User: How does this antibody Fv sit on its target, the PhiH1 repressor-like protein from Halobacteria?

Target: MSTAEPIMDADDMRDADWAILEVLREGRANAPLIAEQAGYSAQYVRERLGRLKQDDIVEPLGHGMYAINPEEIPNREDGDA

Starting design: VH: EVQLVESGGGLVQPGGSLRLSCAASGFTISDHSMSWVRQAPGKGLEWVATISDDGDFIYYLDSVKGRFTISRDSSKNTLYLQMNSLRAEDTAVYYCAPAGDHDKDYWGQGTLVTVSS VL: DIQMTQSPSSLSASVGDRVTITCKASQNIFSFLAWYQQKPGKAPKTLIYLASRLHTGVPSRFSGSGSGTDFTLTISSLQPEDFATYFCLQDYDSPFTFGQGTKVEIK

The two are predicted to dock like this:
Amino acid sequence: MSTAEPIMDADDMRDADWAILEVLREGRANAPLIAEQAGYSAQYVRERLGRLKQDDIVEPLGHGMYAINPEEIPNREDGDA
Amino acid sequence: EVQLVESGGGLVQPGGSLRLSCAASGFTISDHSMSWVRQAPGKGLEWVATISDDGDFIYYLDSVKGRFTISRDSSKNTLYLQMNSLRAEDTAVYYCAPAGDHDKDYWGQGTLVTVSS
Amino acid sequence: DIQMTQSPSSLSASVGDRVTITCKASQNIFSFLAWYQQKPGKAPKTLIYLASRLHTGVPSRFSGSGSGTDFTLTISSLQPEDFATYFCLQDYDSPFTFGQGTKVEIK
Repeated sequence: MSTAEPIMDADDMRDADWAILEVLREGRANAPLIAEQAGYSAQYVRERLGRLKQDDIVEPLGHGMYAINPEEIPNREDGDA
Repeated sequence: EVQLVESGGGLVQPGGSLRLSCAASGFTISDHSMSWVRQAPGKGLEWVATISDDGDFIYYLDSVKGRFTISRDSSKNTLYLQMNSLRAEDTAVYYCAPAGDHDKDYWGQGTLVTVSS
Repeated sequence: DIQMTQSPSSLSASVGDRVTITCKASQNIFSFLAWYQQKPGKAPKTLIYLASRLHTGVPSRFSGSGSGTDFTLTISSLQPEDFATYFCLQDYDSPFTFGQGTKVEIK
């Protein structure tokens, strides 16, 4: 079994992914709350959360809640200043 | 400047097929979820299909599921709608537009599909 | 599927009037409702997203309110360019669904 699957890096991240993580830095939240605060549709946020969970960047906590895994978040290469 | 230009519409008999194209400039199709929305003459808007920005999620209106296929070609920066087994009720102007990101409000001018014997 | 019931289907108004259009969702859609304006022969354009947020460049006479199932678009003082058809859209869950539209006509 291969364990060398690509992990999301900063170039793989969408603007919505960074917005999701910014909401979750304030605390755990569910998809509707994340989408409202990030300014994206609920369906799109659910899709992105699935991708972020696949790479362990976010962790489902049950009851639709998520938290970040800060050590798994890629370093952002642009626009941080 | 952003432009979305739909094409490929026309007159077709019931049971026929058409492929619609939505060519983009100033806007990268594969960075966004994209939708087809249609409007029958004199009627309201109806969502038809969406493909997610990474292509992994595809959604269809129930009445078109199995007959229509949304797809894209990143090298041509173009969104497609393959429409098979067309019915009179599919007669409409078809628009393409981004979805998911509320800051992106770009629509093409639409392309007319008429399904008539 | 989430059904959107929009009312009225049409209305007549004069320049300067306050206009109110409503949408009711068949189930909770939180605030995931958008309002669109469409003029004859043109593509729709976004006015309001997330129930109450004005899209860039939209005049402040437009406002949106509501959450859950009951939503309202208000035009505080109707202008000549506002005679159009207005649609709500829920984008909470697929299939995404529009209201039937409200045609705003000159009196």

Expert: VH D53 and VH D54 pair with target arginines, VH F57 and VH Y59 cover E47, and CDR-H3 follows the G39–S41 loop. VL F32 lies against the helix carrying P32, A35 and E36, while CDR-L3 meets A42, Q43 and R46.

Binder residues carry VH or VL, and unmarked ones are the target's; numbering is sequential along each chain. Every structure and binding effect here is a computational prediction, not a measurement.

User: What does round 1, VH D103→G + VL D93→E + VL F96→L, do?

Expert: VH D103 has no steady contact, VL D93 forms a salt bridge with R46, and VL F96 rests on Q43. Predicted binding is essentially unchanged, so the start remains the running best. The bridge and the packing both fade, suggesting neither is essential.

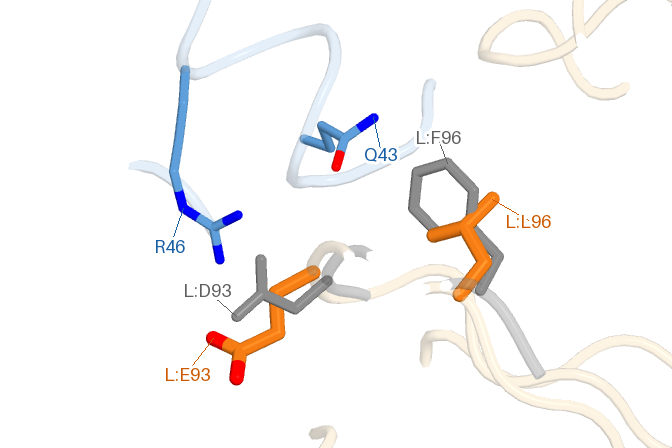
VL D93→E + VL F96→L near Q43 and R46, with old side chains gray, new ones orange and target residues blue. Here and below, any dashes link polar atoms that lie close in one sampled model; the text follows the consensus of the predictions, so the two can differ.

User: And round 2, VH A99→Y + VL F96→L?

Expert: The alanine makes no lasting contact, and the phenylalanine touches Q43. This variant ranks better and becomes the running best. VH Y99 packs against and hydrogen-bonds to E47, which VH S33 and VH S52 now also engage. VL L96 touches Q43, while VH D54 loses its R48 bridge. The tyrosine plausibly fills unused space, though it is not tested alone.

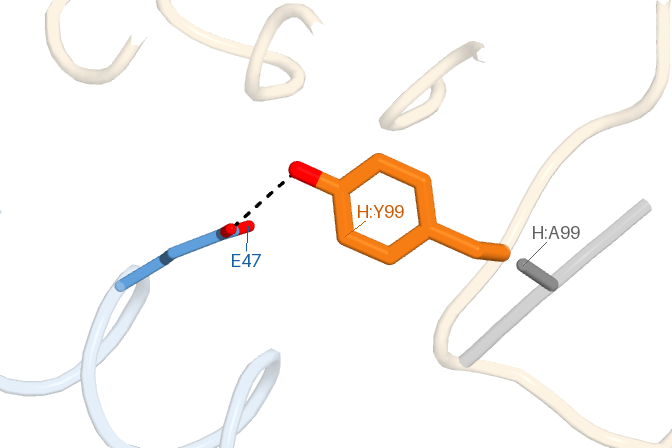
VH A99→Y beside E47.

User: What about VL F30→S + VL L33→V + VL L50→I?

Expert: VL F30 now only grazes E36, VL L33 has no steady contact, and VL L50 lies on E36 and G39. Predicted affinity is higher, and all three are carried forward. VL I50 keeps the same partners, and VH Y99 gains packing on Q43. These small shifts do not clearly explain the gain.

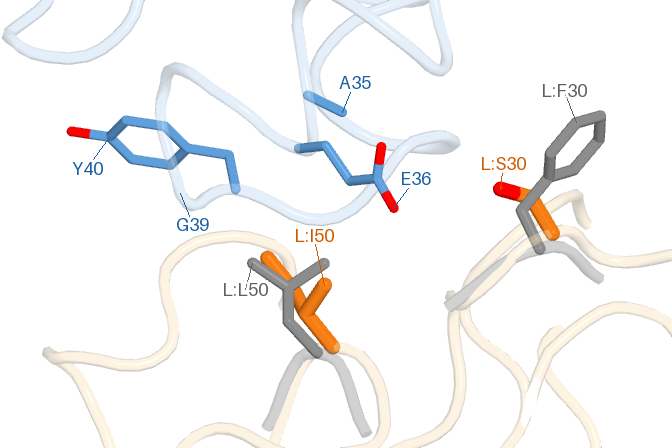
VL L50→I + VL F30→S near E36 and G39.

User: How does VL Y92→Q + VL D93→S fare?

Expert: VL Y92 bonds through its backbone to Q43 and R46, which VL D93 merely brushes. The pair is inferior by the score and is dropped. Those backbone bonds survive, but VH Y99 and VL L96 stop packing on Q43, so the cost may be indirect.

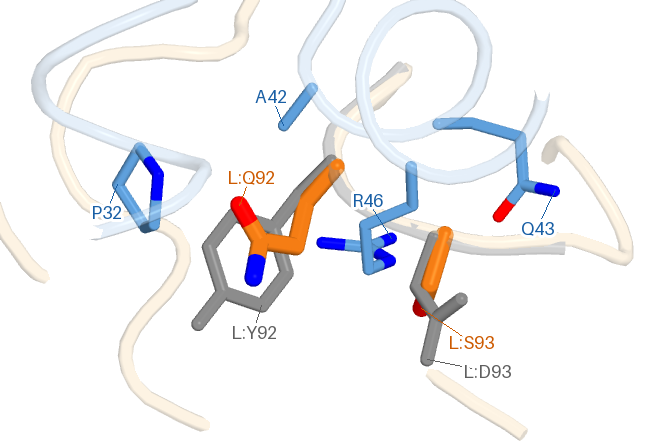
VL Y92→Q + VL D93→S with P32, A42, Q43 and R46.

User: Round 5 is VH Y59→S + VH D101→L + VL L96→R. What happens?

Expert: VH Y59 grazes Q43, VH D101 rests on Y40, and VL L96 sits against Q43. The variant ranks far worse. It has no reliable predicted placement, so its contacts are unknown; crowding a charged arginine against Q43 is one possible cause.

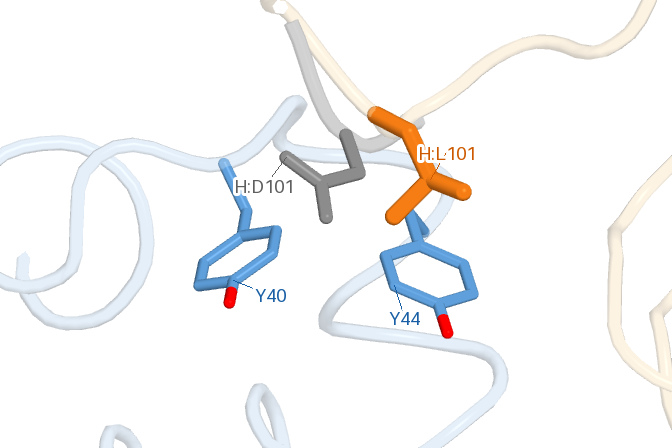
VH D101→L near Y40 and Y44.

User: And VH Y99→I + VL D91→W?

Expert: VH Y99 touches Q43 and hydrogen-bonds to E47. VL D91 lies against S41 and bonds backbone to backbone with A42 and Q43. Predicted binding is greatly reduced, with no trustworthy pose. Isoleucine lacks the tyrosine's hydroxyl and tryptophan may be too large beside S41, but either explanation is conjecture.

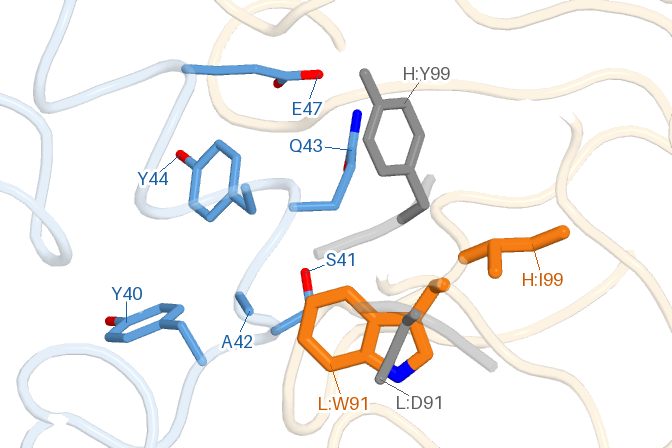
VL D91→W + VH Y99→I, overlaid on the earlier design's pose, near S41, Q43 and E47.

User: What comes of VH G100→D + VL S31→N + VL D93→L?

Expert: VH G100 shares a backbone hydrogen bond with S41, VL S31 bonds to E36, and VL D93 skims Q43 and R46. Predicted affinity is much lower. Both bonds persist, and VH D100 and VL L93 gain packing on Y44 and R46 respectively, but VL Y92 loses its backbone bond to Q43. Replacing a flexible glycine may strain the fit, though the contacts leave this unclear.

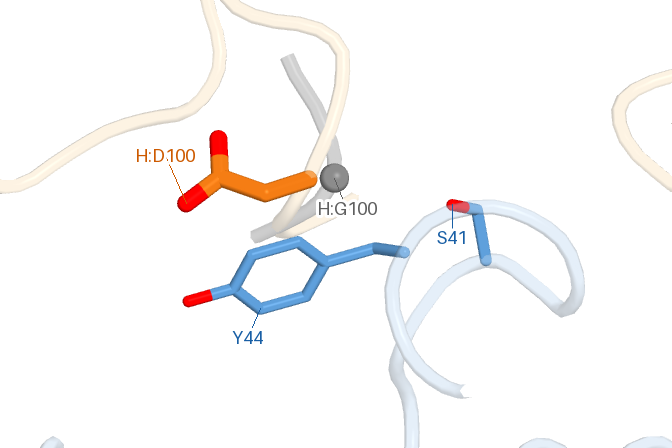
VH G100→D beside S41 and Y44.

User: And round 8, VH D53→Y + VH G100→D?

Expert: VH D53 forms salt bridges with R14 and R48 and hydrogen-bonds to Y44, while VH G100 holds the S41 backbone. This ranks far worse. VH Y53 reaches E47 and R48 but cannot supply the bridges, and VH D100 trades the S41 bond for Y44 packing. Lost charge pairing probably contributes.

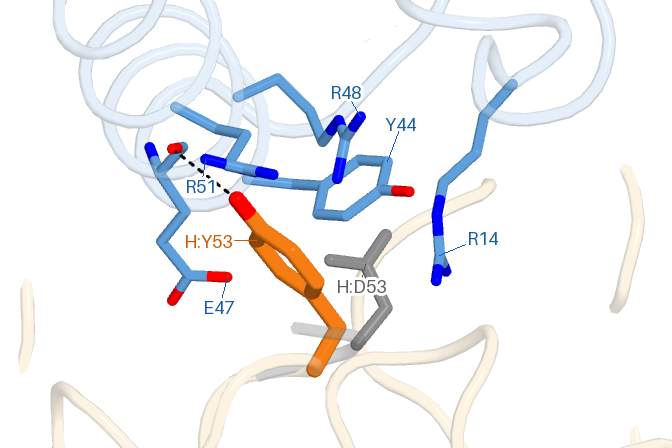
VH D53→Y among R14, Y44, E47 and R48.

User: What does VH D31→E + VH D101→L + VL D91→T do?

Expert: VH D31 barely reaches R14, VH D101 touches Y40, and VL D91 engages S41 through Q43. By the score, the result is far inferior. VH E31 stays marginal, VH L101 shifts to Y44, and VL T91 keeps only the A42 bond. VH G100 also lets go of S41, suggesting a disturbed backbone fit.

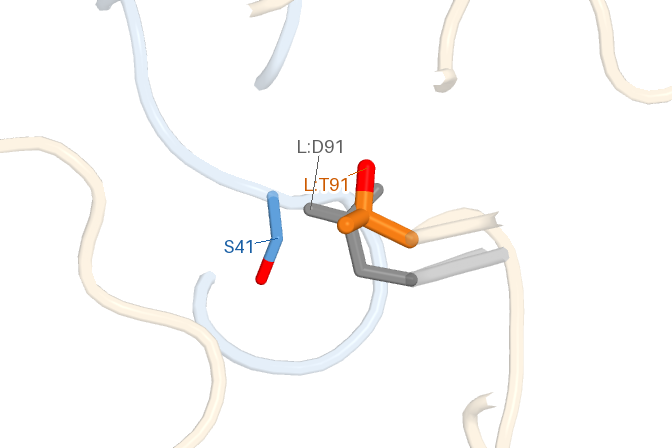
VL D91→T beside S41.

User: How about VH Y59→T + VH H102→L?

Expert: VH Y59 is at the edge of Q43; VH H102 bonds to the G39 backbone and lies on Y40 and S41. Predicted binding is sharply reduced. VH T59 has no steady partner, and VL Y92 loses its Q43 bond. VH L102 keeps only Y40, and its nonpolar side chain may suit this loop less well.

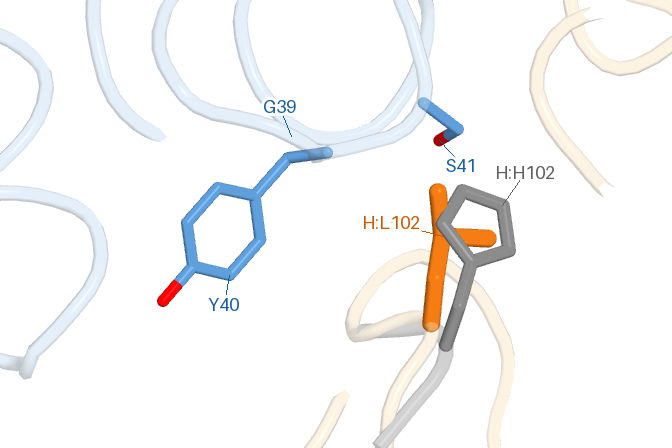
VH H102→L against G39, Y40 and S41.

User: And VL S30→K + VL D91→K?

Expert: VL S30 grazes E36, and VL D91 adjoins S41, A42 and Q43. The variant ranks far worse and cannot be placed with confidence. Tryptophan, threonine and lysine in place of VL D91 all accompany large losses, hinting that aspartate fits specifically, although each comes with other mutations.

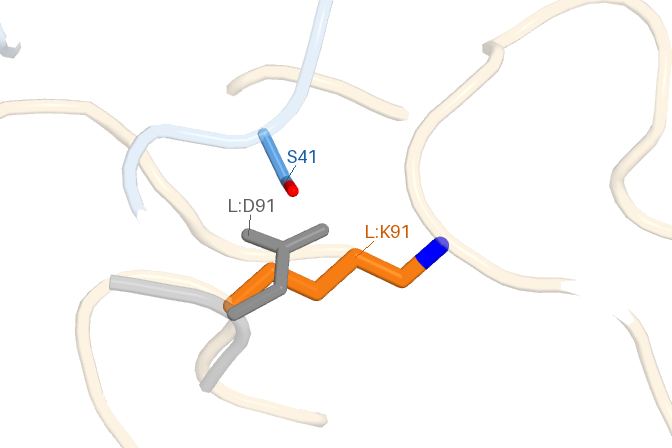
VL D91→K beside S41.

User: Round 12 is VH D56→N + VL D93→E. How does it compare?

Expert: Both old residues are peripheral, VH D56 near Q54 and VL D93 near Q43 and R46. Predicted binding is improved, making this the running best. The new residues also touch only lightly, but VH D31 gains a salt bridge with R14 and VL S94 packs against Q43. The benefit may be indirect, and its source is unresolved.

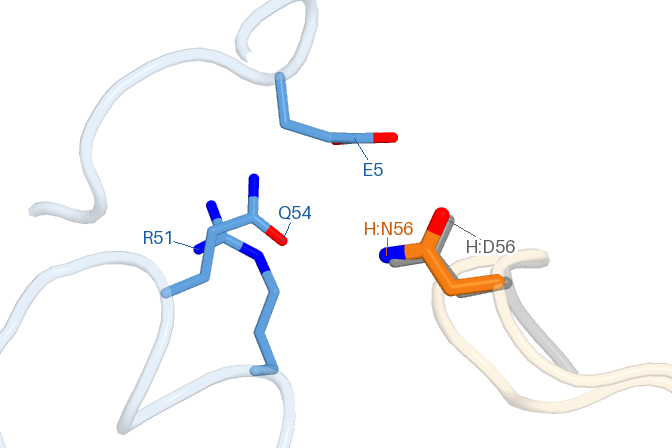
VH D56→N near E5, R51 and Q54.

User: What about VH D53→P + VL S30→N?

Expert: VH D53 holds R14, Y44 and R48, while VL S30 skims E36. Predicted affinity is far lower. VH P53 scarcely meets the arginines, and VL N30 only brushes P32. VH D54 picks up bridges to R48 and R51, apparently without making up for the missing carboxylate.

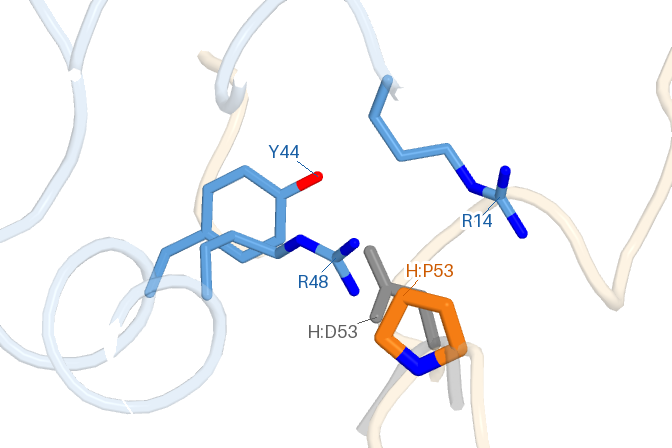
VH D53→P with R14, Y44 and R48.

User: And VH D53→Y + VL L96→F?

Expert: The aspartate bridges R14 and R48, and the leucine rests on Q43. This pair ranks far worse. VH Y53 retains only R48, VL F96 still touches Q43, and VL D91 loses its backbone bonds. Every replacement of VH D53 removes its bridges, which supports a need for negative charge there.

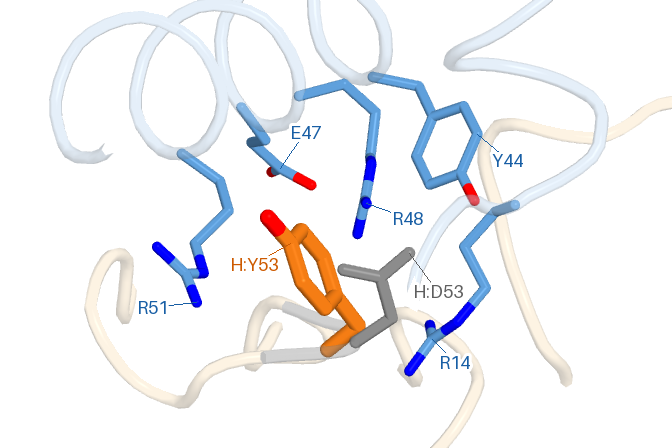
VH D53→Y near R14, Y44 and R48.

User: How does VH Y59→E + VL F32→I do?

Expert: VH Y59 grazes Q43, whereas VL F32 spreads across P32, A35, E36, S41 and A42. Predicted binding is reduced. VL I32 reaches only P32 and E36, VH E59 finds no steady partner, and VH Y99 loses its E47 hydrogen bond. The broad ring probably covers this patch better than a branched side chain.

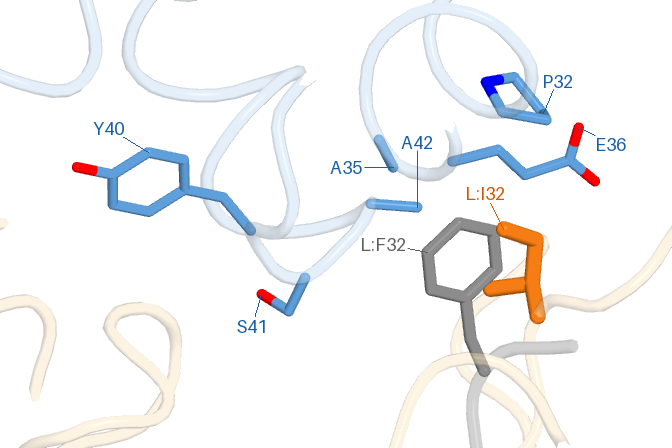
VL F32→I with P32, A35, E36, S41 and A42.

User: And VH N56→D + VH Y99→D + VL E93→D?

Expert: VH N56 lightly touches E5 and Q54, VL E93 brushes Q43 and R46, and VH Y99 holds E47. The variant is inferior by the score. VH D56 stays peripheral and VL D93 bridges to R46, but VH D99, VH S33 and VH S52 all lose E47. Repulsion between carboxylates is plausible, though this also undoes round 12.

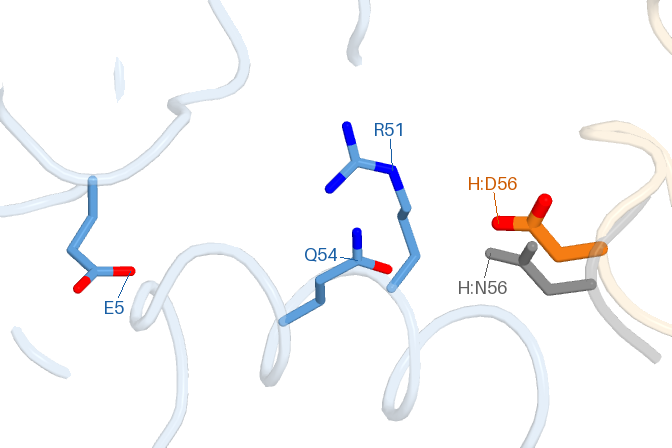
VH N56→D near E5, R51 and Q54.

User: Which design is best overall?

Expert: The round 12 design, which ranks far better than the start. It carries VH D56→N + VH A99→Y + VL F30→S + VL L33→V + VL L50→I + VL D93→E + VL F96→L.

Final design: VH: EVQLVESGGGLVQPGGSLRLSCAASGFTISDHSMSWVRQAPGKGLEWVATISDDGNFIYYLDSVKGRFTISRDSSKNTLYLQMNSLRAEDTAVYYCAPYGDHDKDYWGQGTLVTVSS VL: DIQMTQSPSSLSASVGDRVTITCKASQNISSFVAWYQQKPGKAPKTLIYIASRLHTGVPSRFSGSGSGTDFTLTISSLQPEDFATYFCLQDYESPLTFGQGTKVEIK

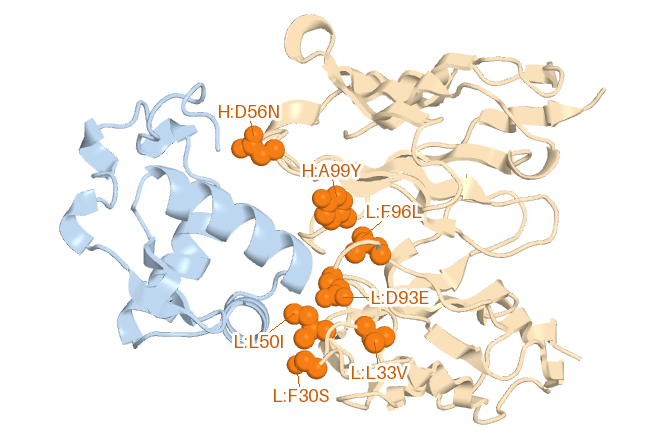
The whole final complex, with the target pale blue, the binder pale orange and side chains that differ from the start as orange spheres.

User: What does this target want from a binder?

Expert: Mutations always come in groups here, so each preference is an inference. The predictions favor aspartate at VH 53 to pair with R14 and R48, tyrosine at VH 99 to pack against and hydrogen-bond to E47, and an aromatic ring at VL 32 over P32, A35 and E36. They also favor a close backbone fit along S41–Q43, supplied by VH G100, VL D91 and VL Y92, with polar VH D101 and VH H102 beside Y40 and S41.

There is room for modest changes at VH 56 and at VL 30, 50, 93 and 96. The predictions disfavor removing the charge at VH 53, putting aspartate at VH 99 or 100, placing leucine at VH 101 or 102, and replacing VL D91. VH Y59 is also safer kept: despite its light contact, every variant that changes it ranks worse.